# Mutating a minibinder against elongation factor 1 epsilon-1

The target is eukaryotic translation elongation factor 1 epsilon-1, a small component of the multi-tRNA synthetase complex. The site is a largely helical surface that mixes charged, polar and nonpolar side chains.

Target sequence: MAAAAPGAAELELLERLLGLPAGNKYGVQGERKVPVLQTNNGPGLTGLMTIAAHLVRQAKKEQLLGNTAEEKAVVQQWLEYRVTRVNGGSSKEDTRIILKDLNMHLEDKVYLAGNIFTLADILMYYGLHHIMVDLTVQEKEKYLNVSRWFNHIQHYPGVRQHLSNVVFIKNRLYTNAH

The starting minibinder, 77 residues long: GGGGDDDDDEARQELFERLLPVLLKQPPERKPYFIKYLEQVAVDEGFSDSQRERIAELKEEAEREDAEERRRRRRRQ

Predicted starting complex, target first:
Amino acid sequence: MAAAAPGAAELELLERLLGLPAGNKYGVQGERKVPVLQTNNGPGLTGLMTIAAHLVRQAKKEQLLGNTAEEKAVVQQWLEYRVTRVNGGSSKEDTRIILKDLNMHLEDKVYLAGNIFTLADILMYYGLHHIMVDLTVQEKEKYLNVSRWFNHIQHYPGVRQHLSNVVFIKNRLYTNAH
Amino acid sequence: GGGGDDDDDEARQELFERLLPVLLKQPPERKPYFIKYLEQVAVDEGFSDSQRERIAELKEEAEREDAEERRRRRRRQ
Repeated sequence: MAAAAPGAAELELLERLLGLPAGNKYGVQGERKVPVLQTNNGPGLTGLMTIAAHLVRQAKKEQLLGNTAEEKAVVQQWLEYRVTRVNGGSSKEDTRIILKDLNMHLEDKVYLAGNIFTLADILMYYGLHHIMVDLTVQEKEKYLNVSRWFNHIQHYPGVRQHLSNVVFIKNRLYTNAH
Repeated sequence: GGGGDDDDDEARQELFERLLPVLLKQPPERKPYFIKYLEQVAVDEGFSDSQRERIAELKEEAEREDAEERRRRRRRQ
């Protein structure tokens, strides 16, 4: 395995989650270090979103991309959001905007696409992990729907793996007891 | 008829009609990402010039809405 670019570590987590054999070689391209996957049977694949979708299809788990046209569109929108807004922003202001947007969206939803677990949940979880690890108790309470969703995803079978568990105190998820 | 051009046009229009409400429910800051997907669907499915023109109008509207929302956020901050 080549030295990990940021996207490569996430793709390795995804490979393990999907039950795919190890052995893919990930490179990087450009100043943004966009991941590249060399395939045996065609041109290389560039970008986290393209490669992740390829892995889902390779694992024969295409339901993770959504089943209906509507679900596929919502999944694709969140994947694009993950690779452009989440990857492109790293300031505290960008983080606040991302968390606020997600918190509003998740108010009445179990998963990003609604009622089904998809690749959008997986990649958003991996992309937000470093942010959620650093949130204070007050911030976790402020973004209650994100906290509920993140906690649900990190306990979804096979998802968390070696990543640290982010602690959420149940009383604080459902009360303002500070 | 059978699987001719009329059936394909009806399927394309039905797909467009199914995706439009999903787009309209998105907040302004996320509509551009949905539009990007819709543009790809238009290419993949061979949407008509009229449908592509409608998508372009939606794109312009979404960009205006996003810019207005960003401006409103700055005023509140």

The binder's first helix meets target Ala69 and Glu70, while its second lies along the stretch from Lys72 to Tyr81 and reaches Asp101. All structures and binding effects here are computed, not measured. Each variant mutates the incumbent, the best binder so far.

## Tyrosine 37 to leucine

What does leucine do in place of this ring? Predicted affinity falls. Binder Tyr37 rests against target Lys72, Ala73 and Gln76, and with leucine the binder cannot be placed reliably. Hydrophobicity alone seems insufficient here.

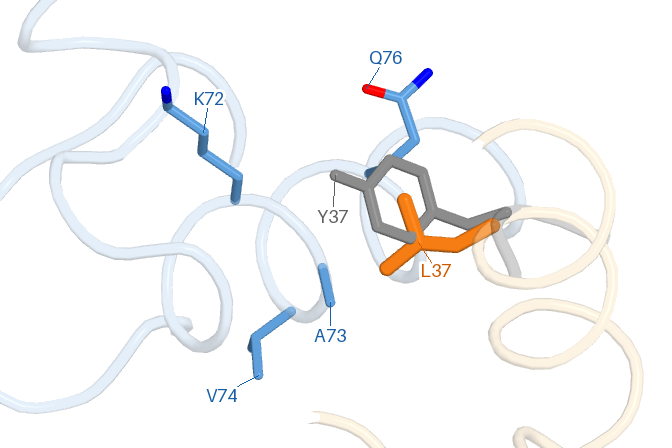
Tyrosine 37 (gray) to leucine (orange), overlaid on the earlier pose beside target Lys72, Ala73 and Gln76 (blue). Throughout, dashed lines are the polar contacts of just the one model drawn; the description keeps to bonds found in a majority of the models.

## Phenylalanine 34 to threonine

How does a small polar residue fare here? Predicted binding is essentially unchanged, so the starting design stays. Binder Phe34 touches target Ala73 and Gln77, whereas threonine hydrogen-bonds to Gln77, as binder Gln26 now does too. These bonds may offset the lost packing.

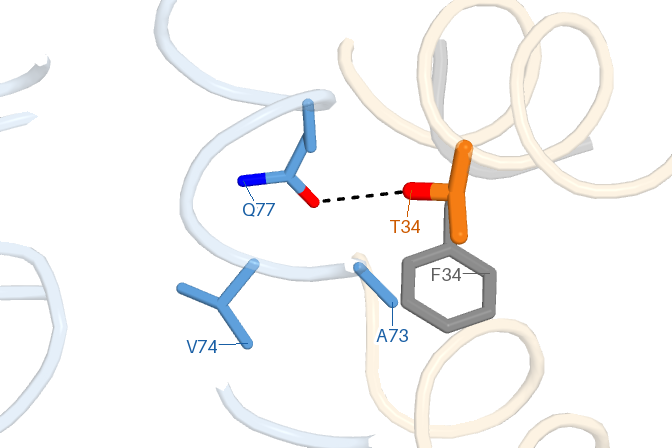
Phenylalanine 34 to threonine, with target Ala73, Val74 and Gln77.

## Glutamate 29 to isoleucine

What follows when this acid becomes nonpolar? Predicted affinity rises sharply, making this variant the incumbent. Binder Glu29, in the second helix, sits near another negative charge, target Asp101. Isoleucine instead lies against Asp101 and Arg85, probably replacing repulsion with useful packing. Binder Gln26 also gains a hydrogen bond to target Gln77.

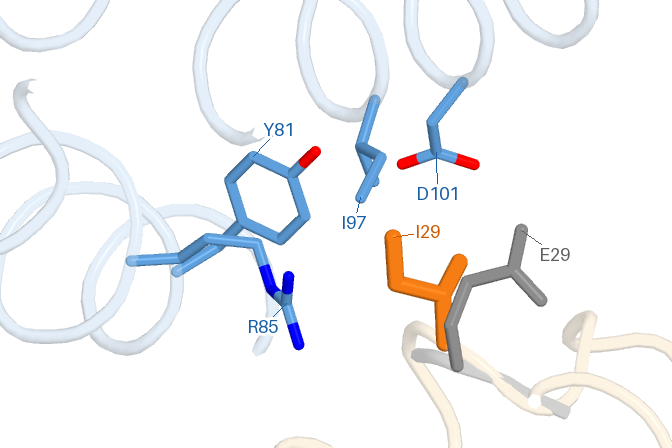
Glutamate 29 to isoleucine, with target Tyr81, Arg85, Ile97 and Asp101.

## Proline 27 to valine, arginine 76 to glutamate

What comes of pairing a loop mutation with a third-helix charge reversal? The modelled interface deteriorates badly. Binder position 27 only grazes target Asp101 either way, and Glu76 removes a like-charge pairing with target Lys100. Yet the binder shifts, parting its Gln26 from target Gln77 and its Ile29 from Asp101. Proline's rigidity may have held the loop, but neither mutation is tested alone.

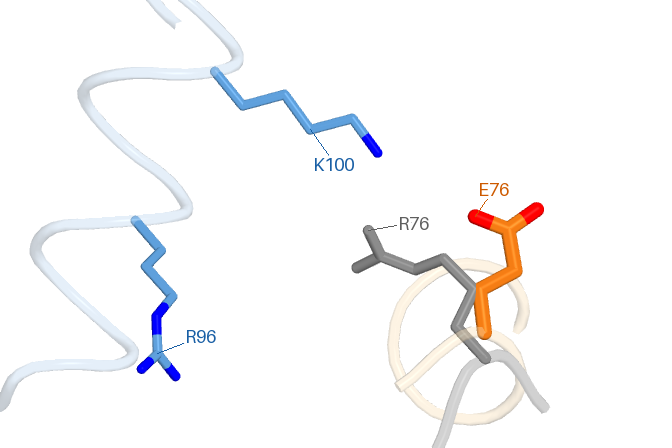
Arginine 76 to glutamate, with target Arg96 and Lys100.

## Glutamine 51 to leucine, aspartate 66 to leucine

Do two leucines in the third helix matter? Predicted affinity holds roughly steady, and neither is kept. Neither position has a lasting contact with the target before or after, which may be why.

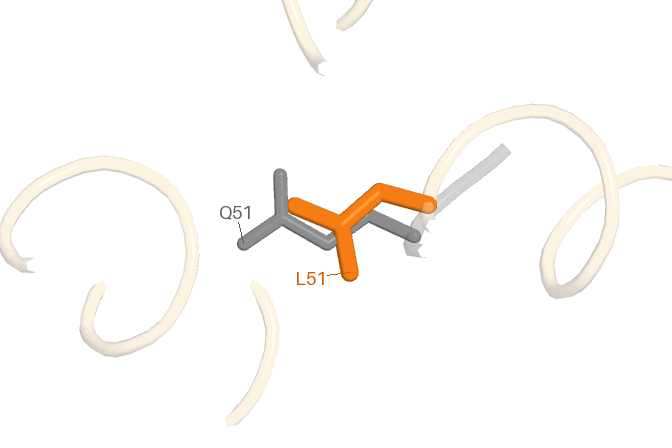
Glutamine 51 to leucine, with no target residue close enough to draw.

## Arginine 52 to leucine

And a leucine at neighbouring position 52? The modelled interface is about as good as before, leaving the incumbent in place. Neither side chain consistently reaches the target.

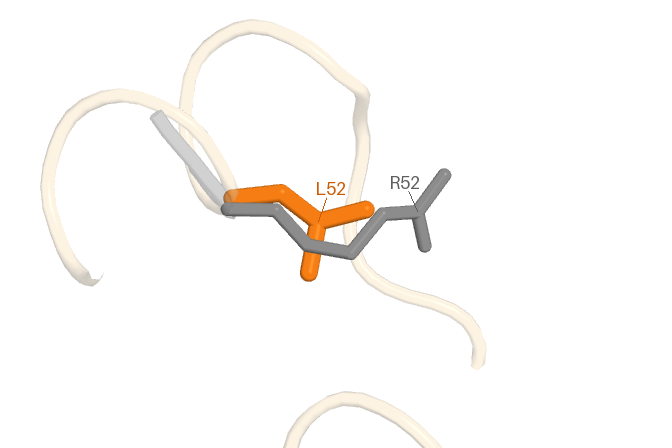
Arginine 52 to leucine, with no target residue in range.

## Tyrosine 33 to glutamate

How does an acid fare in this part of the second helix? Predicted binding is greatly reduced. Binder Tyr33 lies across target Gln77, Glu80, Tyr81 and Thr84 and hydrogen-bonds to Arg85, while the variant has no dependable placement. Glutamate gives up the ring's broad surface and may be repelled by Glu80.

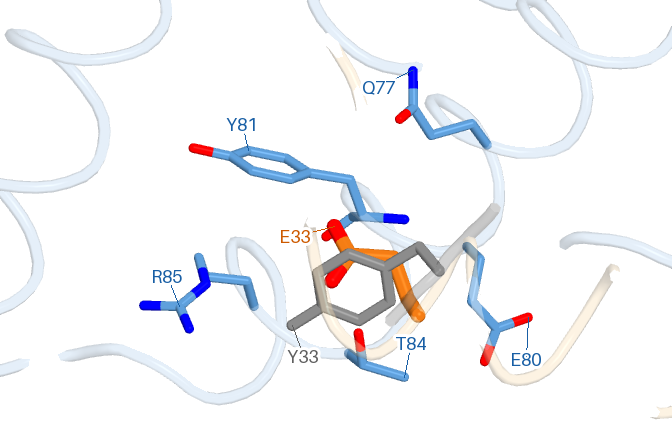
Tyrosine 33 to glutamate, overlaid on the earlier pose with target Gln77, Glu80, Tyr81, Thr84 and Arg85.

## Glutamate 14 to aspartate, arginine 30 to tyrosine

What do a shorter acid and a new ring do together? The modelled interface improves, and both mutations pass into the incumbent. Binder position 14, in the first helix, makes no steady contact in either form.

Binder Arg30 forms a salt bridge with target Asp101 and touches Gln77, Trp78, Tyr81 and His105. Tyrosine keeps the aromatic neighbours and hydrogen-bonds to the backbone of Asp101 and Leu102, a plausible fit for a ring tipped with a hydroxyl. In the third helix, binder Arg70 now pairs with Asp101, and binder Arg73 gains a backbone hydrogen bond with target Lys100. The contacts point to Tyr30, though this variant does not isolate it.

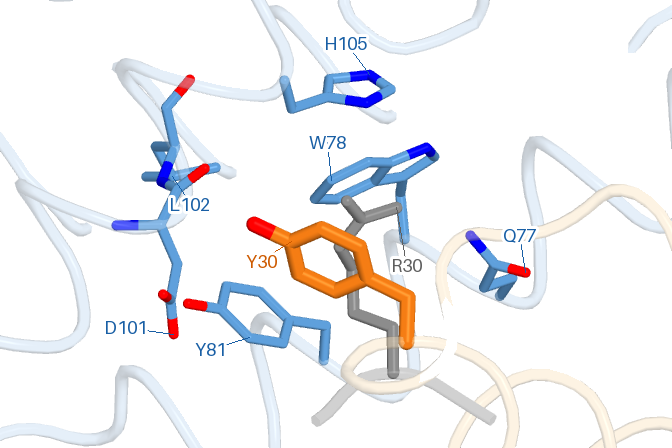
Arginine 30 to tyrosine, with target Trp78, Tyr81, Asp101, Leu102 and His105.

## Phenylalanine 34 to threonine, glutamate 69 to tryptophan

How does Thr34 behave alongside a third-helix tryptophan? Predicted affinity falls. Threonine again trades packing for a hydrogen bond to target Gln77, and binder position 69 has no stable partner before or after. Binder Arg70 loses target Asp101, while Arg73 loses Lys100 and Met104. These losses may explain the decline, but cannot be assigned to either mutation.

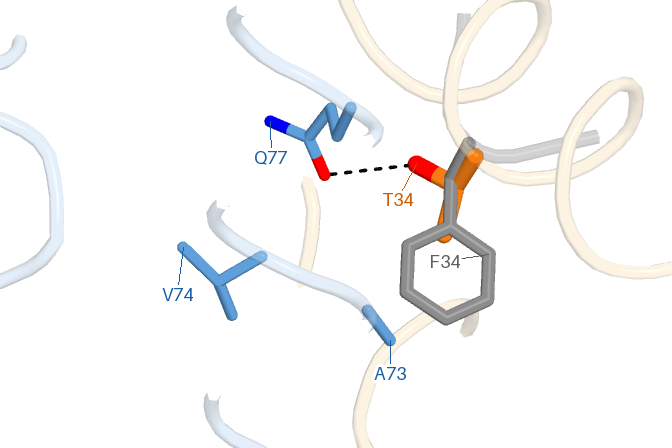
Phenylalanine 34 to threonine, beside target Ala73, Val74 and Gln77.

## Tyrosine 30 to arginine, phenylalanine 34 to threonine

What if Thr34 accompanies a return to Arg30? The pair reduces predicted binding. Threonine bonds to target Gln77 as before. Arginine recovers its salt bridge with target Asp101, but tyrosine's bonds to the target backbone vanish, as do the bridges from binder Arg70 and Arg73. The arginines may compete for one acid.

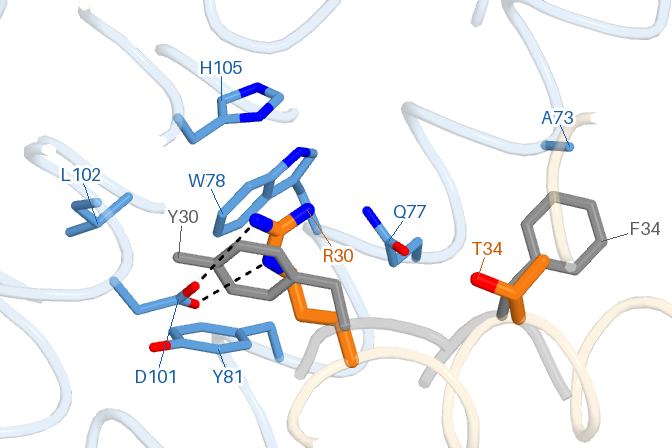
Tyrosine 30 to arginine and phenylalanine 34 to threonine, with target Ala73, Gln77, Trp78, Tyr81 and Asp101.

## Alanine 11 to arginine, tyrosine 30 to arginine

What about arginine at both positions? The modelled interface deteriorates. Binder position 11, in a loop, has no regular target contact with either residue. Arg30 again takes over target Asp101 from binder Arg70 and Arg73 and lacks tyrosine's bonds to the backbone, making it the likelier cause.

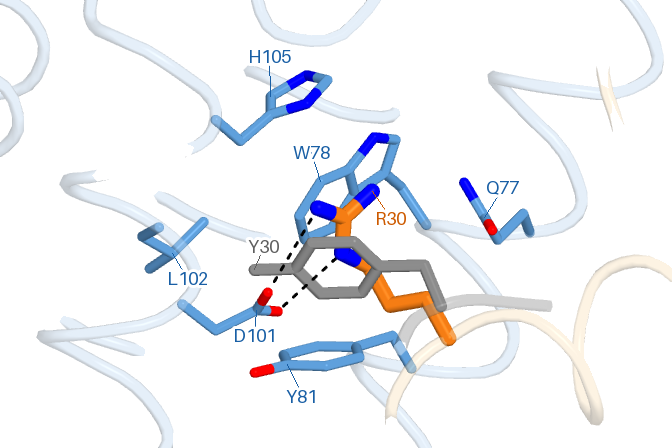
Tyrosine 30 to arginine, with target Trp78, Tyr81, Asp101 and His105.

## Aspartate 8 to glutamate

Does lengthening this loop acid make a difference? Predicted binding stays about level, and the mutation is not adopted. The charge is conserved, and neither residue steadily engages the target.

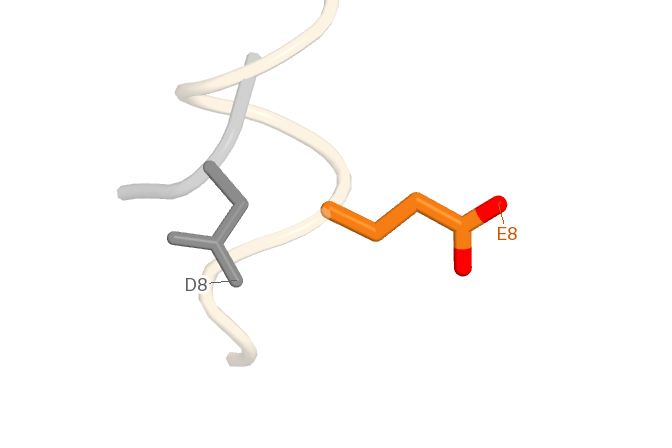
Aspartate 8 to glutamate, with the old binder overlaid on the new pose and no target residue nearby.

## Leucine 19 to isoleucine, tyrosine 30 to arginine

How does Arg30 combine with altered branching in the first helix? Predicted affinity falls steeply. Binder Leu19 only brushes target Ala69, Glu70 and Ala73, whereas isoleucine presses against Ala73. Arg30 makes its familiar exchange, and the binder moves, separating its Gln26 from target Gln77 and its Arg70 from Asp101. The drop exceeds those of the earlier returns to Arg30, suggesting that Ile19 adds a cost.

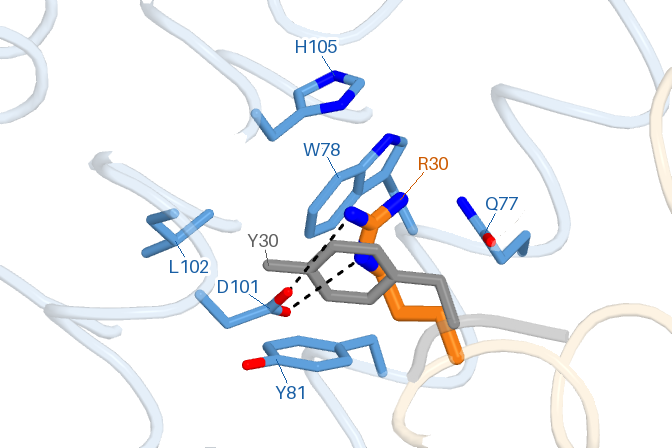
Tyrosine 30 to arginine, beside target Gln77, Trp78, Tyr81 and Asp101.

## Tyrosine 30 to arginine, aspartate 66 to leucine

What happens with Leu66 as the partner instead? Predicted binding is reduced. Binder position 66 still finds no steady contact, while Arg30 again replaces hydrogen bonds to the target backbone with a salt bridge to Asp101. Binder Arg70 and Arg73 lose theirs. The same pattern with different partners strengthens the case for Tyr30.

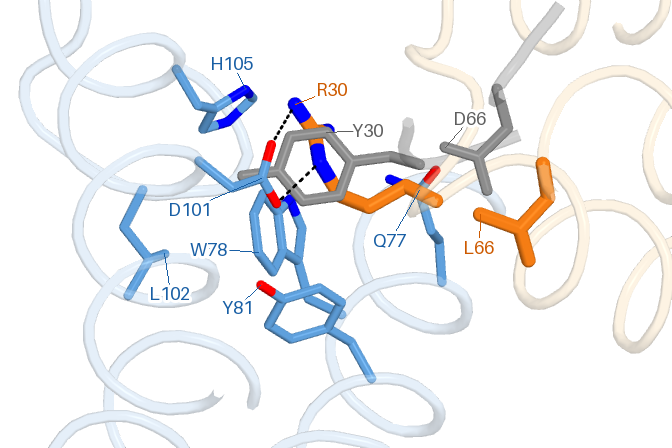
Tyrosine 30 to arginine and aspartate 66 to leucine, with target Trp78, Tyr81, Asp101 and His105.

## Tyrosine 33 to isoleucine

How does a branched, nonpolar residue do here? The modelled interface deteriorates severely. Binder Tyr33 covers target Gln77, Glu80, Tyr81 and Arg85, and with isoleucine no convincing arrangement emerges. Since glutamate fares similarly, the likely problem is the loss of tyrosine's shape and reach.

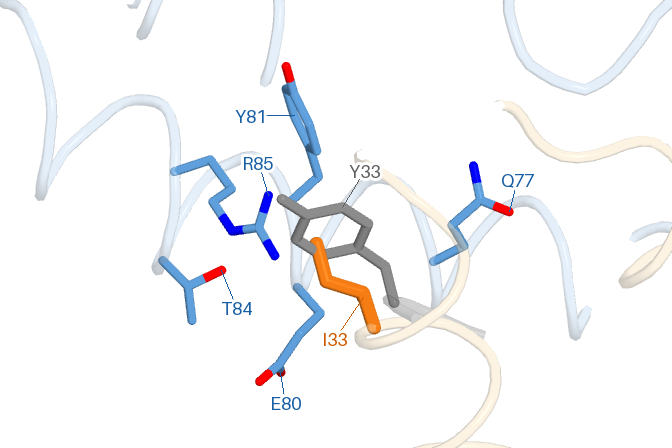
Tyrosine 33 to isoleucine, overlaid on the earlier pose with target Gln77, Glu80, Tyr81 and Arg85.

## Tyrosine 37 to asparagine

What does a short amide do in this ring's place? The result is a large fall in predicted affinity. Binder Tyr37 leans on target Ala73 and Gln76. Asparagine still touches Gln76 and hydrogen-bonds to its backbone, but loses Ala73. The binder shifts, and its Arg73 loses the bond to target Lys100. As with leucine, a smaller side chain seems unable to replace the ring.

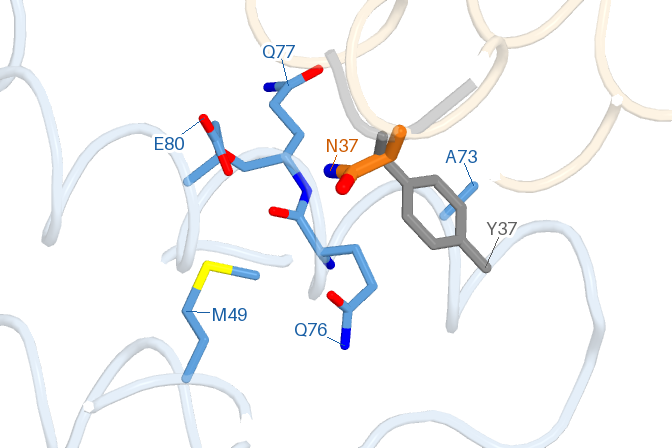
Tyrosine 37 to asparagine, with target Met49, Ala73, Gln76, Gln77 and Glu80.

## What the target favors

The best design carries glutamate 14 to aspartate, glutamate 29 to isoleucine and arginine 30 to tyrosine. Its interface is modelled with confidence, and predicted binding is greatly improved over the start.

Final sequence: GGGGDDDDDEARQDLFERLLPVLLKQPPIYKPYFIKYLEQVAVDEGFSDSQRERIAELKEEAEREDAEERRRRRRRQ

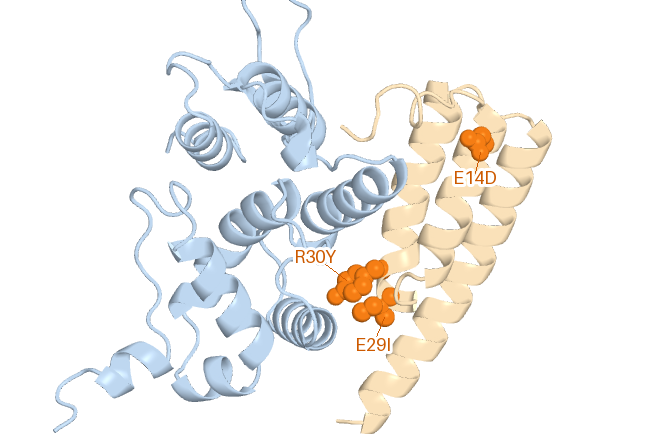
The final complex, with the target pale blue, the binder pale orange and side chains that differ from the start as orange spheres.

The predictions favor an interface carried by the binder's second helix. Position 29 prefers nonpolar isoleucine to an acid beside target Asp101. Position 30 appears to want tyrosine, which can meet target Trp78, Tyr81 and His105 while bonding to the backbone. Binder positions 33 and 37 favor their broad tyrosine rings. Position 34 tolerates threonine in the starting design, though both later pairings with it lose ground.

Around this core, binder Arg18 pairs with target Glu70, binder Gln26 with target Gln77, and binder Arg70 and Arg73 with target Asp101. Mutations confined to positions without steady contacts change little. The predictions argue against an acid at 29, arginine at 30 and smaller replacements at 33 or 37, and, more tentatively, against disturbing binder Leu19 or Pro27.